# Mutating a nanobody against a cold-shock protein

The target, a cold-shock protein from the Bacteroidota/Chlorobiota group: MQKGKLKFFDTSRGFGFIEPLDGGEDVFLHANNLAGMTSGEDLRDGQTIEYETEETEKGLSALNASPAEEAGGVR

The starting binder, a 126-residue nanobody: QVQLQESGGGLVQPGSSLRLSCAASGFTSDDPVEHWVRQAPGKGPEWVSIIDVVSGRTNYATSVKGRFSISRDNPSKTLYLQMNSLRPEDSAVYYCARTDIDLDSSGDYVPGGSYRGQGTQVTVSS

Predicted complex (target, then binder):
């Protein structure tokens, strides 16, 4: 799993871009590649996203993307 | 043939302003997402700014927010980066980059190709 910051996510179009924390080219994020119960409507600009990267002929795409878990309570 | 060509770099003193330009030619899509990325010697690439050309939505890296401004002249397909209050740590090669947005056979948005120019050097030194 890699981490990055969400540059934006356009819910009306269903895609956005992630800036990898460890550097490199932007990663395309389609709403269909959000993991589990994550909805594009819950994403915010600048939010840290965990994801896997797929290199395609036309660019880098994110797979299984979800908000990174913040340090939290014991619940 | 598609091409991105940056210009406007140079050697300036701290506190100066520069405006970078990126001319796009040969692209058939009018649905790009365009970016500025910079790379200093011995460091990895750093994202600077992004614009969704269709919606006009923009964002910036925290290191440049409030000092840099991205814009695009859609008729000429020219991307700009206005850099104000330049600092020595802004010294880098600045690249423009573009990802076209395409549709797959199911009608879903996919990347339609990613492109990067040759870069323009910005050096901020007293």
């Amino acid at each position: 799993m890699q981490k990055g910051k969400l540059k934006f996510f356009d819910t009306s179009r269903g895609f956005g871009f992630i800036e990898p924390l460890d550097g490199g080219e932007d990663v395309f994020l389609h709403a269909n590649n959000l993991a589990g119960m994550t909805s594009g409507e819950d994403l915010r600009d600048g939010q840290t996203i965990e994801y896997e990267t797929e290199e395609t002929e036309k660019g880098l795409s994110a797979l299984n993307a979800s908000p990174a878990e913040e340090a939290g309570g014991v619940r | 043939q598609v091409q991105l060509q940056e210009s406007g770099g140079g050697l300036v003193q701290p506190g100066s302003s520069l405006r970078l330009s990126c001319a796009a030619s040969g692209f058939t899509s009018d649905d790009p997402v365009e970016h500025w990325v910079r790379q200093a010697p011995g460091k990895g690439p750093e994202w600077v700014s992004i614009i969704d050309v269709v919606s006009g939505r923009t964002n910036y890296a925290t290191s440049v927010k409030g000092r840099f401004s991205i814009s695009r002249d859609n008729p000429s397909k020219t991307l700009y980066l206005q850099m104000n209050s330049l600092r020595p740590e802004d010294s880098a090669v600045y690249y423009c980059a573009r990802t076209d947005i395409d549709l797959d056979s199911s009608g879903d948005y996919v990347p339609g190709g990613s492109y990067r120019g040759q870069g323009t050097q910005v050096t901020v030194s007293s």

The site on the target lay mostly on strands. It included the aromatic residues F8, F15, F17 and F28, the basic K7, R13 and K58, and the acidic D10, E19, D26 and D45.

Residues are numbered sequentially along each chain, not by an antibody scheme, and mutations always refer to the binder. All structures and effects on binding were computed, so they are plausible guesses rather than measurements. Each candidate was built on the working design, the best one up to that point.

## 1. S29F + D52N

This candidate put an aromatic ring in CDR1 and removed a negative charge from CDR2. The starting binder could not be placed reliably on the target, so the old residues had no assignable contacts. Under S29F + D52N, predicted affinity moved downward, and the pair was dropped. The placement remained uncertain and offered no explanation.

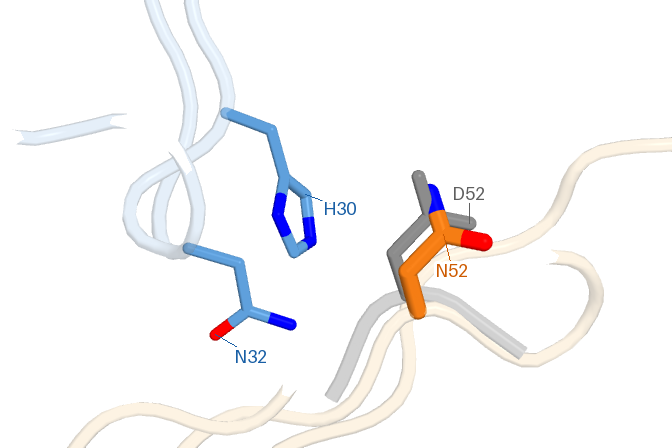
D52N near target H30 and N32, with the old binder laid onto the new pose, the old side chain gray, the new one orange and target residues blue. Dashes in these pictures mark polar contacts in a single prediction; the text goes by what most predictions agree on, which may be fewer bonds.

## 2. T99V + Y109H

Both mutations fell in CDR3, at positions with no known partners. Compared with the working design, the pair was predicted to preserve affinity, and it was not kept. V99 rested against target F17, while H109 lay on target R13 and hydrogen-bonded to its backbone, but these contacts brought no evident advantage.

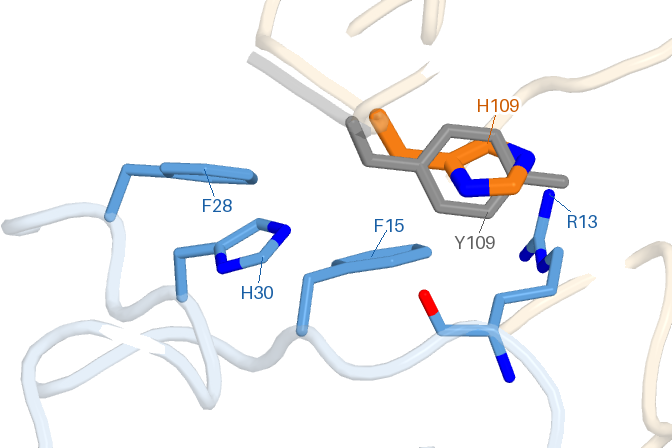
Y109H with target R13, F15, F28 and H30.

## 3. D31S + I50L

A CDR1 acid became a small polar residue, and a CDR2 isoleucine became its differently branched isomer. Neither had defined contacts. The variant's affinity was estimated to be close to that of the working design, which stayed in place. No dependable binding arrangement emerged.

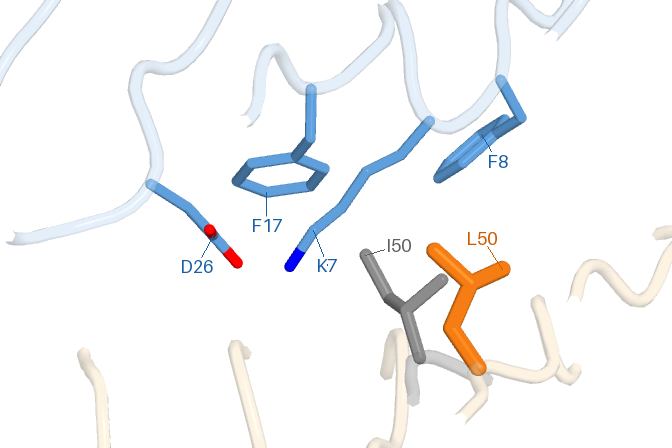
I50L with target K7, F8, F17 and D26.

## 4. R57K + D108Y

This candidate kept a positive charge in CDR2 and traded a CDR3 acid for an aromatic ring, again with the old contacts unknown. Under R57K + D108Y, modelled affinity hardly moved. The binder's position stayed unresolved, and neither mutation was retained.

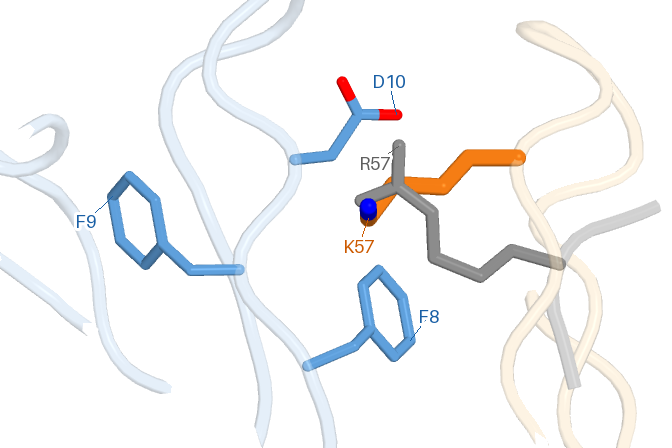
R57K with target F8, F9 and D10.

## 5. D52F + R57H

Two charged CDR2 residues, neither with an established partner, gave way to rings. Compared with the working design, the pair was predicted to reduce affinity and was discarded. Without a trustworthy complex, there were no contacts to explain the loss.

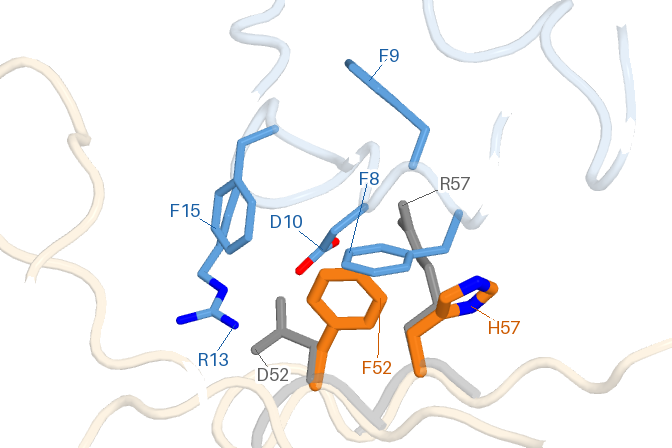
D52F + R57H with target F8, F9, D10, R13 and F15, the old binder laid onto the new pose.

## 6. P111R + G113R

Arginines replaced a rigid proline and a flexible glycine in CDR3, whose contacts were unknown. The variant's affinity was estimated to be lower than that of the working design, so it was set aside. Charge and backbone freedom had changed together, and the uncertain placement could not separate their effects.

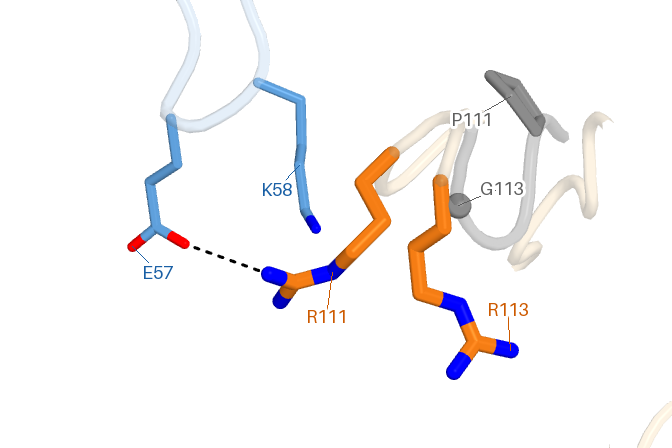
P111R + G113R with target E57 and K58, the old binder laid onto the new pose.

## 7. D31L

Leucine replaced a CDR1 aspartate that had no assigned partner, removing its charge while roughly keeping its shape. Under D31L, predicted affinity moved downward, and aspartate stayed. The complex was too uncertain to suggest why.

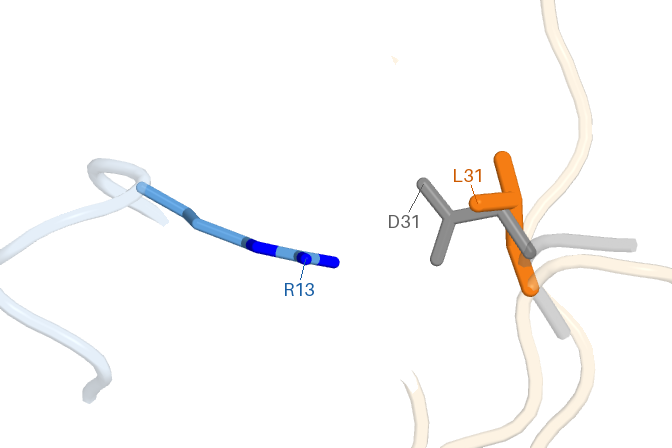
D31L with target R13.

## 8. V33F + T99W

Two small residues with undefined contacts, one in CDR1 and one in CDR3, became large aromatics. The pair was predicted to preserve the working design's affinity and was not adopted. Even against a target rich in phenylalanine, the extra rings did not settle the binder into place.

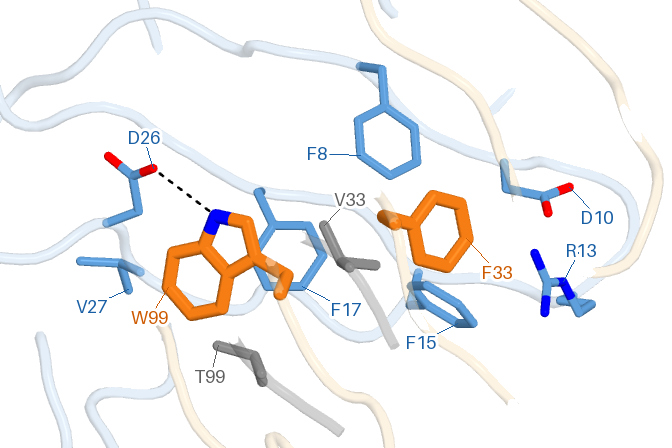
V33F + T99W with target residues including F8, R13, F15 and F17.

## 9. P111L

The CDR3 proline, still without known contacts, became leucine. The variant's affinity was estimated to be close to that of the working design, and it was not kept. Freeing the backbone and adding a hydrophobic side chain left the placement unresolved.

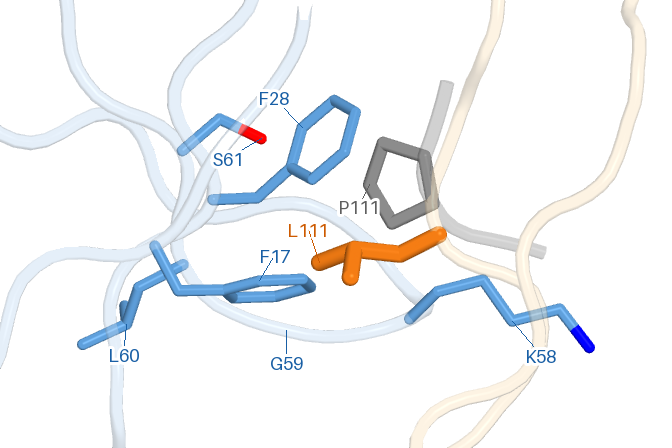
P111L with target F17, F28 and K58 through S61.

## 10. R57H + P111R

This candidate removed an arginine from CDR2 and introduced one in CDR3, at positions with no established partners. Under R57H + P111R, predicted affinity moved upward, and this became the working design.

The binder now had a defined interface. H57 lay against target F8 and D45, with a hydrogen bond to D45. R111 formed a salt bridge with target D26, hydrogen-bonded to the backbone of target D26 and L60, and leaned on target F28, K58 and G59. Arginine plausibly suited this spot because its long side chain ends in a charged group with several hydrogen-bond donors.

Each mutation had appeared with a different companion in candidate 5 or 6, and both of those fared worse. A losing pair therefore need not rule out either member.

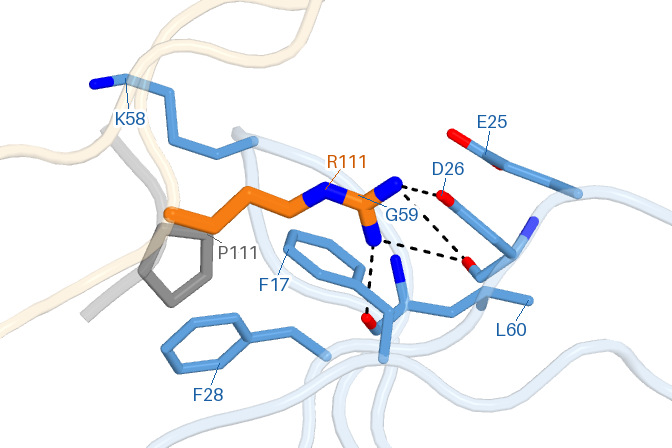
P111R with target F17, E25, D26, F28 and K58 through L60.

## 11. H35Y + V54Y

Tyrosines replaced H35 in CDR1, which grazed target K7 and D26, and V54 in CDR2, which rested on target R13. Compared with the working design, the pair was predicted to preserve affinity and was not retained.

Y35 made no lasting contact, while Y54 stayed on target R13. Hydrogen bonds appeared between the binder's D31 backbone and target R13, and between binder W47 and target E19, but R111 lost its salt bridge to target D26. The gains and losses may have cancelled.

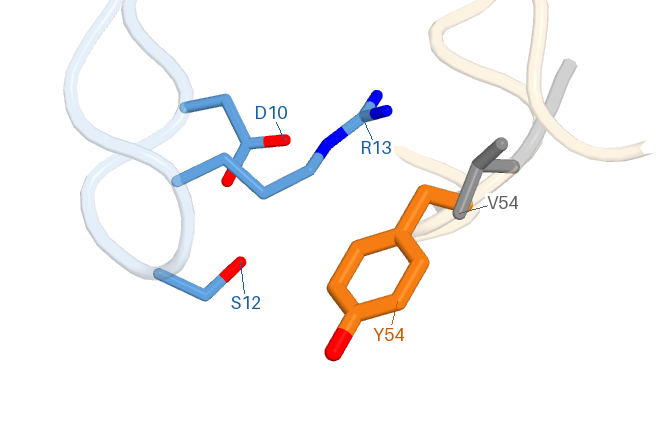
V54Y with target D10, S12 and R13.

## 12. D31Y + N59G

D31 in CDR1 only brushed target R13, whereas N59 in CDR2 touched target K7 and D45 and hydrogen-bonded to the K7 backbone. The D31Y + N59G variant's affinity was estimated to be lower than that of the working design, and it was dropped. The binder could no longer be placed reliably. Glycine may have removed an anchor by deleting the asparagine's amide, though the tyrosine could also have contributed.

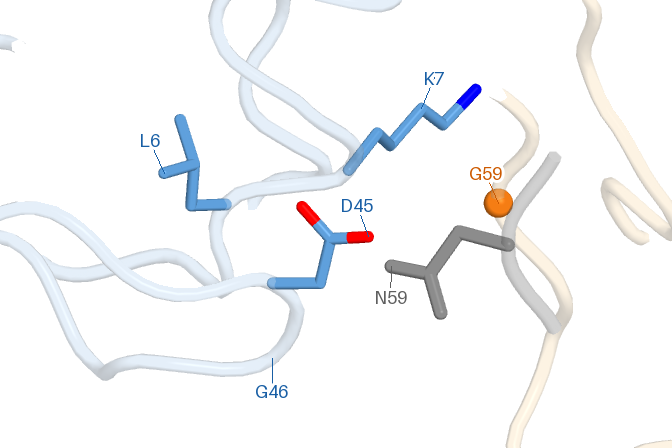
N59G with target L6, K7, D45 and G46.

## 13. I50V + G113E

I50 in CDR2 sat against target K7 and F8, while G113 in CDR3 had no persistent partner. Under I50V + G113E, modelled affinity moved upward, and both mutations were carried forward.

The smaller V50 kept only the contact with target F8, and E113 lay along target K58 and formed a salt bridge with it. Charge pairing is an attractive explanation, consistent with the poorer result when arginine occupied this position in candidate 6, but neither comparison isolated position 113.

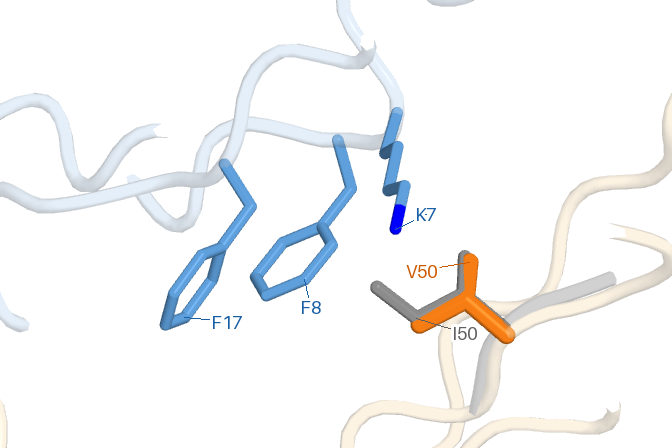
I50V with target K7, F8 and F17.

## 14. N59K + R111F

N59 in CDR2 still held the backbone of target K7. R111 in CDR3 paired with target E25 and D26 and hydrogen-bonded to the backbone of target D26, K58 and L60. Compared with the working design, N59K + R111F was predicted to reduce affinity sharply and was rejected.

No reliable complex remained. Phenylalanine could not reproduce arginine's polar contacts, and lysine may have been repelled by target K7. Either change, or both, could account for the drop.

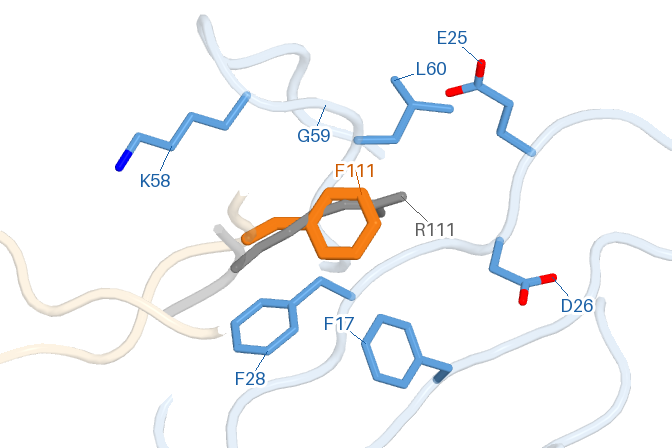
R111F with target F17, E25, D26, F28 and K58 through L60.

## 15. I101L + R111P

In CDR3, I101 lay on target F15 and F17, and R111 held the contacts just described. The I101L + R111P variant's affinity was estimated to be far lower than that of the working design, and it was discarded.

L101 kept only target F15, and P111 only target F28. Elsewhere, binder V33 shifted from target F17 to F15, T99 lost target F17, H57 lost target D45, and D108 gained target H30. Both the missing arginine contacts and the retreat from F17 were plausible causes.

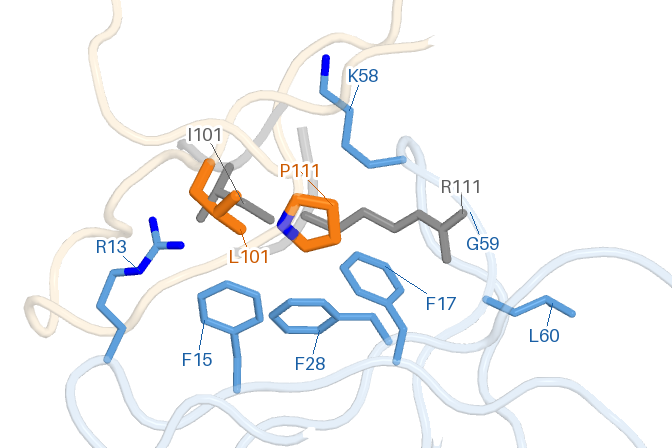
I101L + R111P with target R13, F15, F17, F28 and K58 through L60.

## 16. D52E

D52 in CDR2 touched target F8 and formed a salt bridge with target R13, while sitting near the like charge of target D10. Under D52E, predicted affinity moved upward, and glutamate joined the working design.

E52 kept those relationships and also pressed against target D10. Binder D31 gained a salt bridge to target R13, as V54 lost contact with that residue. The extra methylene probably allowed a better fit around the arginine, even though the nearby like charge remained.

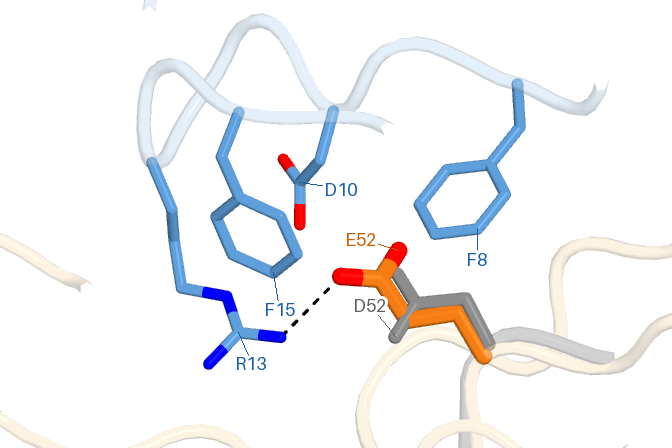
D52E with target F8, D10, R13 and F15.

## 17. R111P

This candidate restored the original CDR3 proline alone. R111 had been pairing with target E25 and D26, bonding to the backbone of target D26 and L60, and touching target F28, K58 and G59. Compared with the working design, R111P was predicted to reduce affinity greatly, so arginine stayed.

P111 touched only target F28. Binder E113 no longer lay against target K58, although V54 regained target R13. This single mutation isolated the importance of position 111, probably because proline offers neither a charge nor a hydrogen-bond donor.

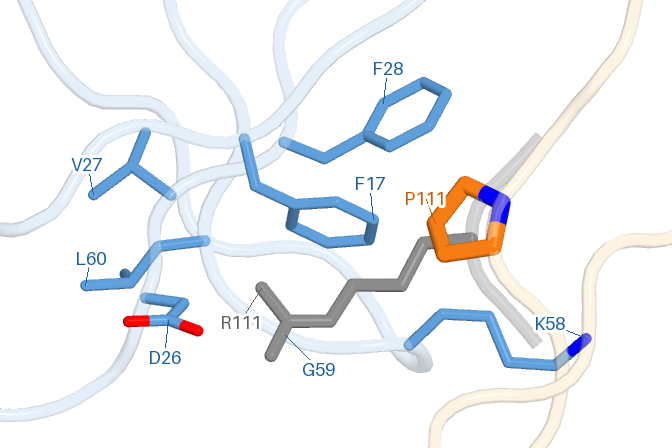
R111P with target F17, D26 through F28, and K58 through L60.

## 18. P32A + S55G

Neither P32 in CDR1 nor S55 in CDR2 touched the target consistently. The P32A + S55G variant's affinity was estimated to be higher than that of the working design, which it replaced.

A32 still had no stable partner, and G55 only skimmed target D10 and R13. Binder V54 returned to target R13, and H57 gained contact with target D10 while losing its hydrogen bond to target D45. Direct contacts did not explain the gain, though more flexible loops may have helped neighbouring residues settle.

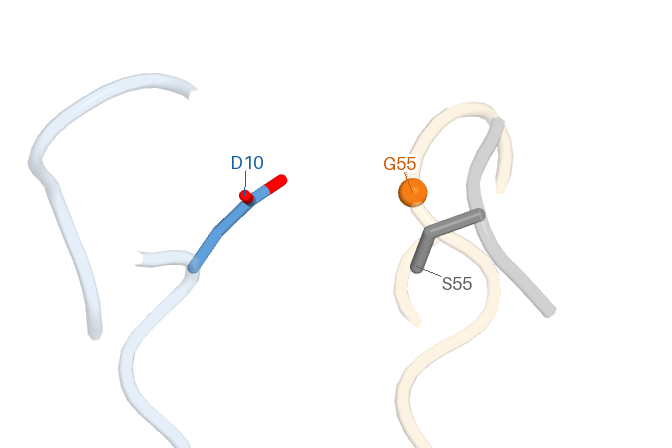
S55G with target D10.

## 19. Y109K

Y109 in CDR3 rested against target R13 and F15. Under Y109K, computed affinity moved steeply downward, and tyrosine was retained.

K109 found no lasting partner, and binder H35 lost its hydrogen bond and packing with target K7. A ring can lie against both arginine and phenylalanine, whereas lysine lacks that flat surface and may be repelled by arginine. The tolerated histidine in candidate 2 fitted this reading, although it came with another mutation in an earlier design.

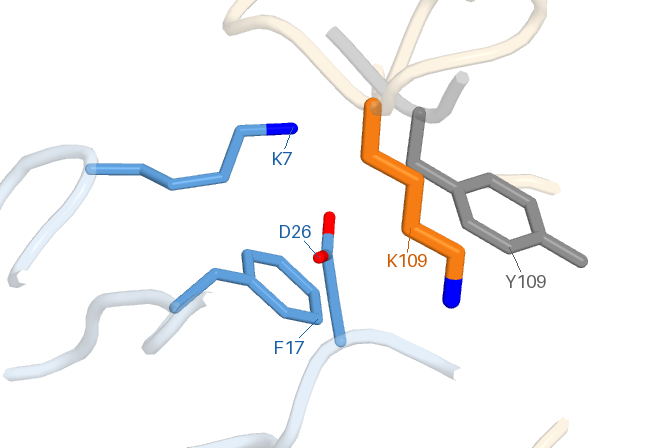
Y109K with target K7, F17 and D26, the old binder laid onto the new pose.

## The resulting design and what the target favors

Candidate 18 was the best overall, with predicted binding far better than that of the starting binder. It carried P32A + I50V + D52E + S55G + R57H + P111R + G113E, and its interface was modelled with confidence.

Its sequence: QVQLQESGGGLVQPGSSLRLSCAASGFTSDDAVEHWVRQAPGKGPEWVSVIEVVGGHTNYATSVKGRFSISRDNPSKTLYLQMNSLRPEDSAVYYCARTDIDLDSSGDYVRGESYRGQGTQVTVSS

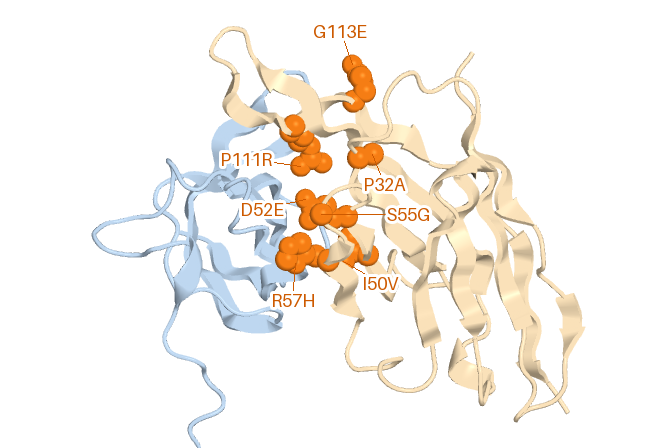
The whole final complex, with the target pale blue, the binder pale orange and side chains that differ from the start as orange spheres.

The predictions favored covering the target's phenylalanines with modest hydrophobic side chains and a few rings. Binder V33, V50 and H57 met target F8, binder V33, T99 and I101 met target F17, and binder I101 and Y109 met target F15.

Around that patch, they favored complementary charges and hydrogen bonds. Single mutations gave the clearest support to arginine at 111, reaching target D26 and nearby backbone, glutamate at 52, pairing with target R13, and tyrosine at 109, lying on that same arginine. The evidence was less direct for binder E113 beside target K58, D31 beside target R13, and N59 on the backbone of target K7, a residue also touched by binder H35 and framework W47. Alanine at 32 and glycine at 55 were supported only as a pair.

The predictions argued most strongly against proline in place of R111 and lysine in place of Y109. Both pairs that replaced N59 also fared worse, and extra aromatic bulk at 33 and 99, or at 35 and 54, brought no expected gain in affinity.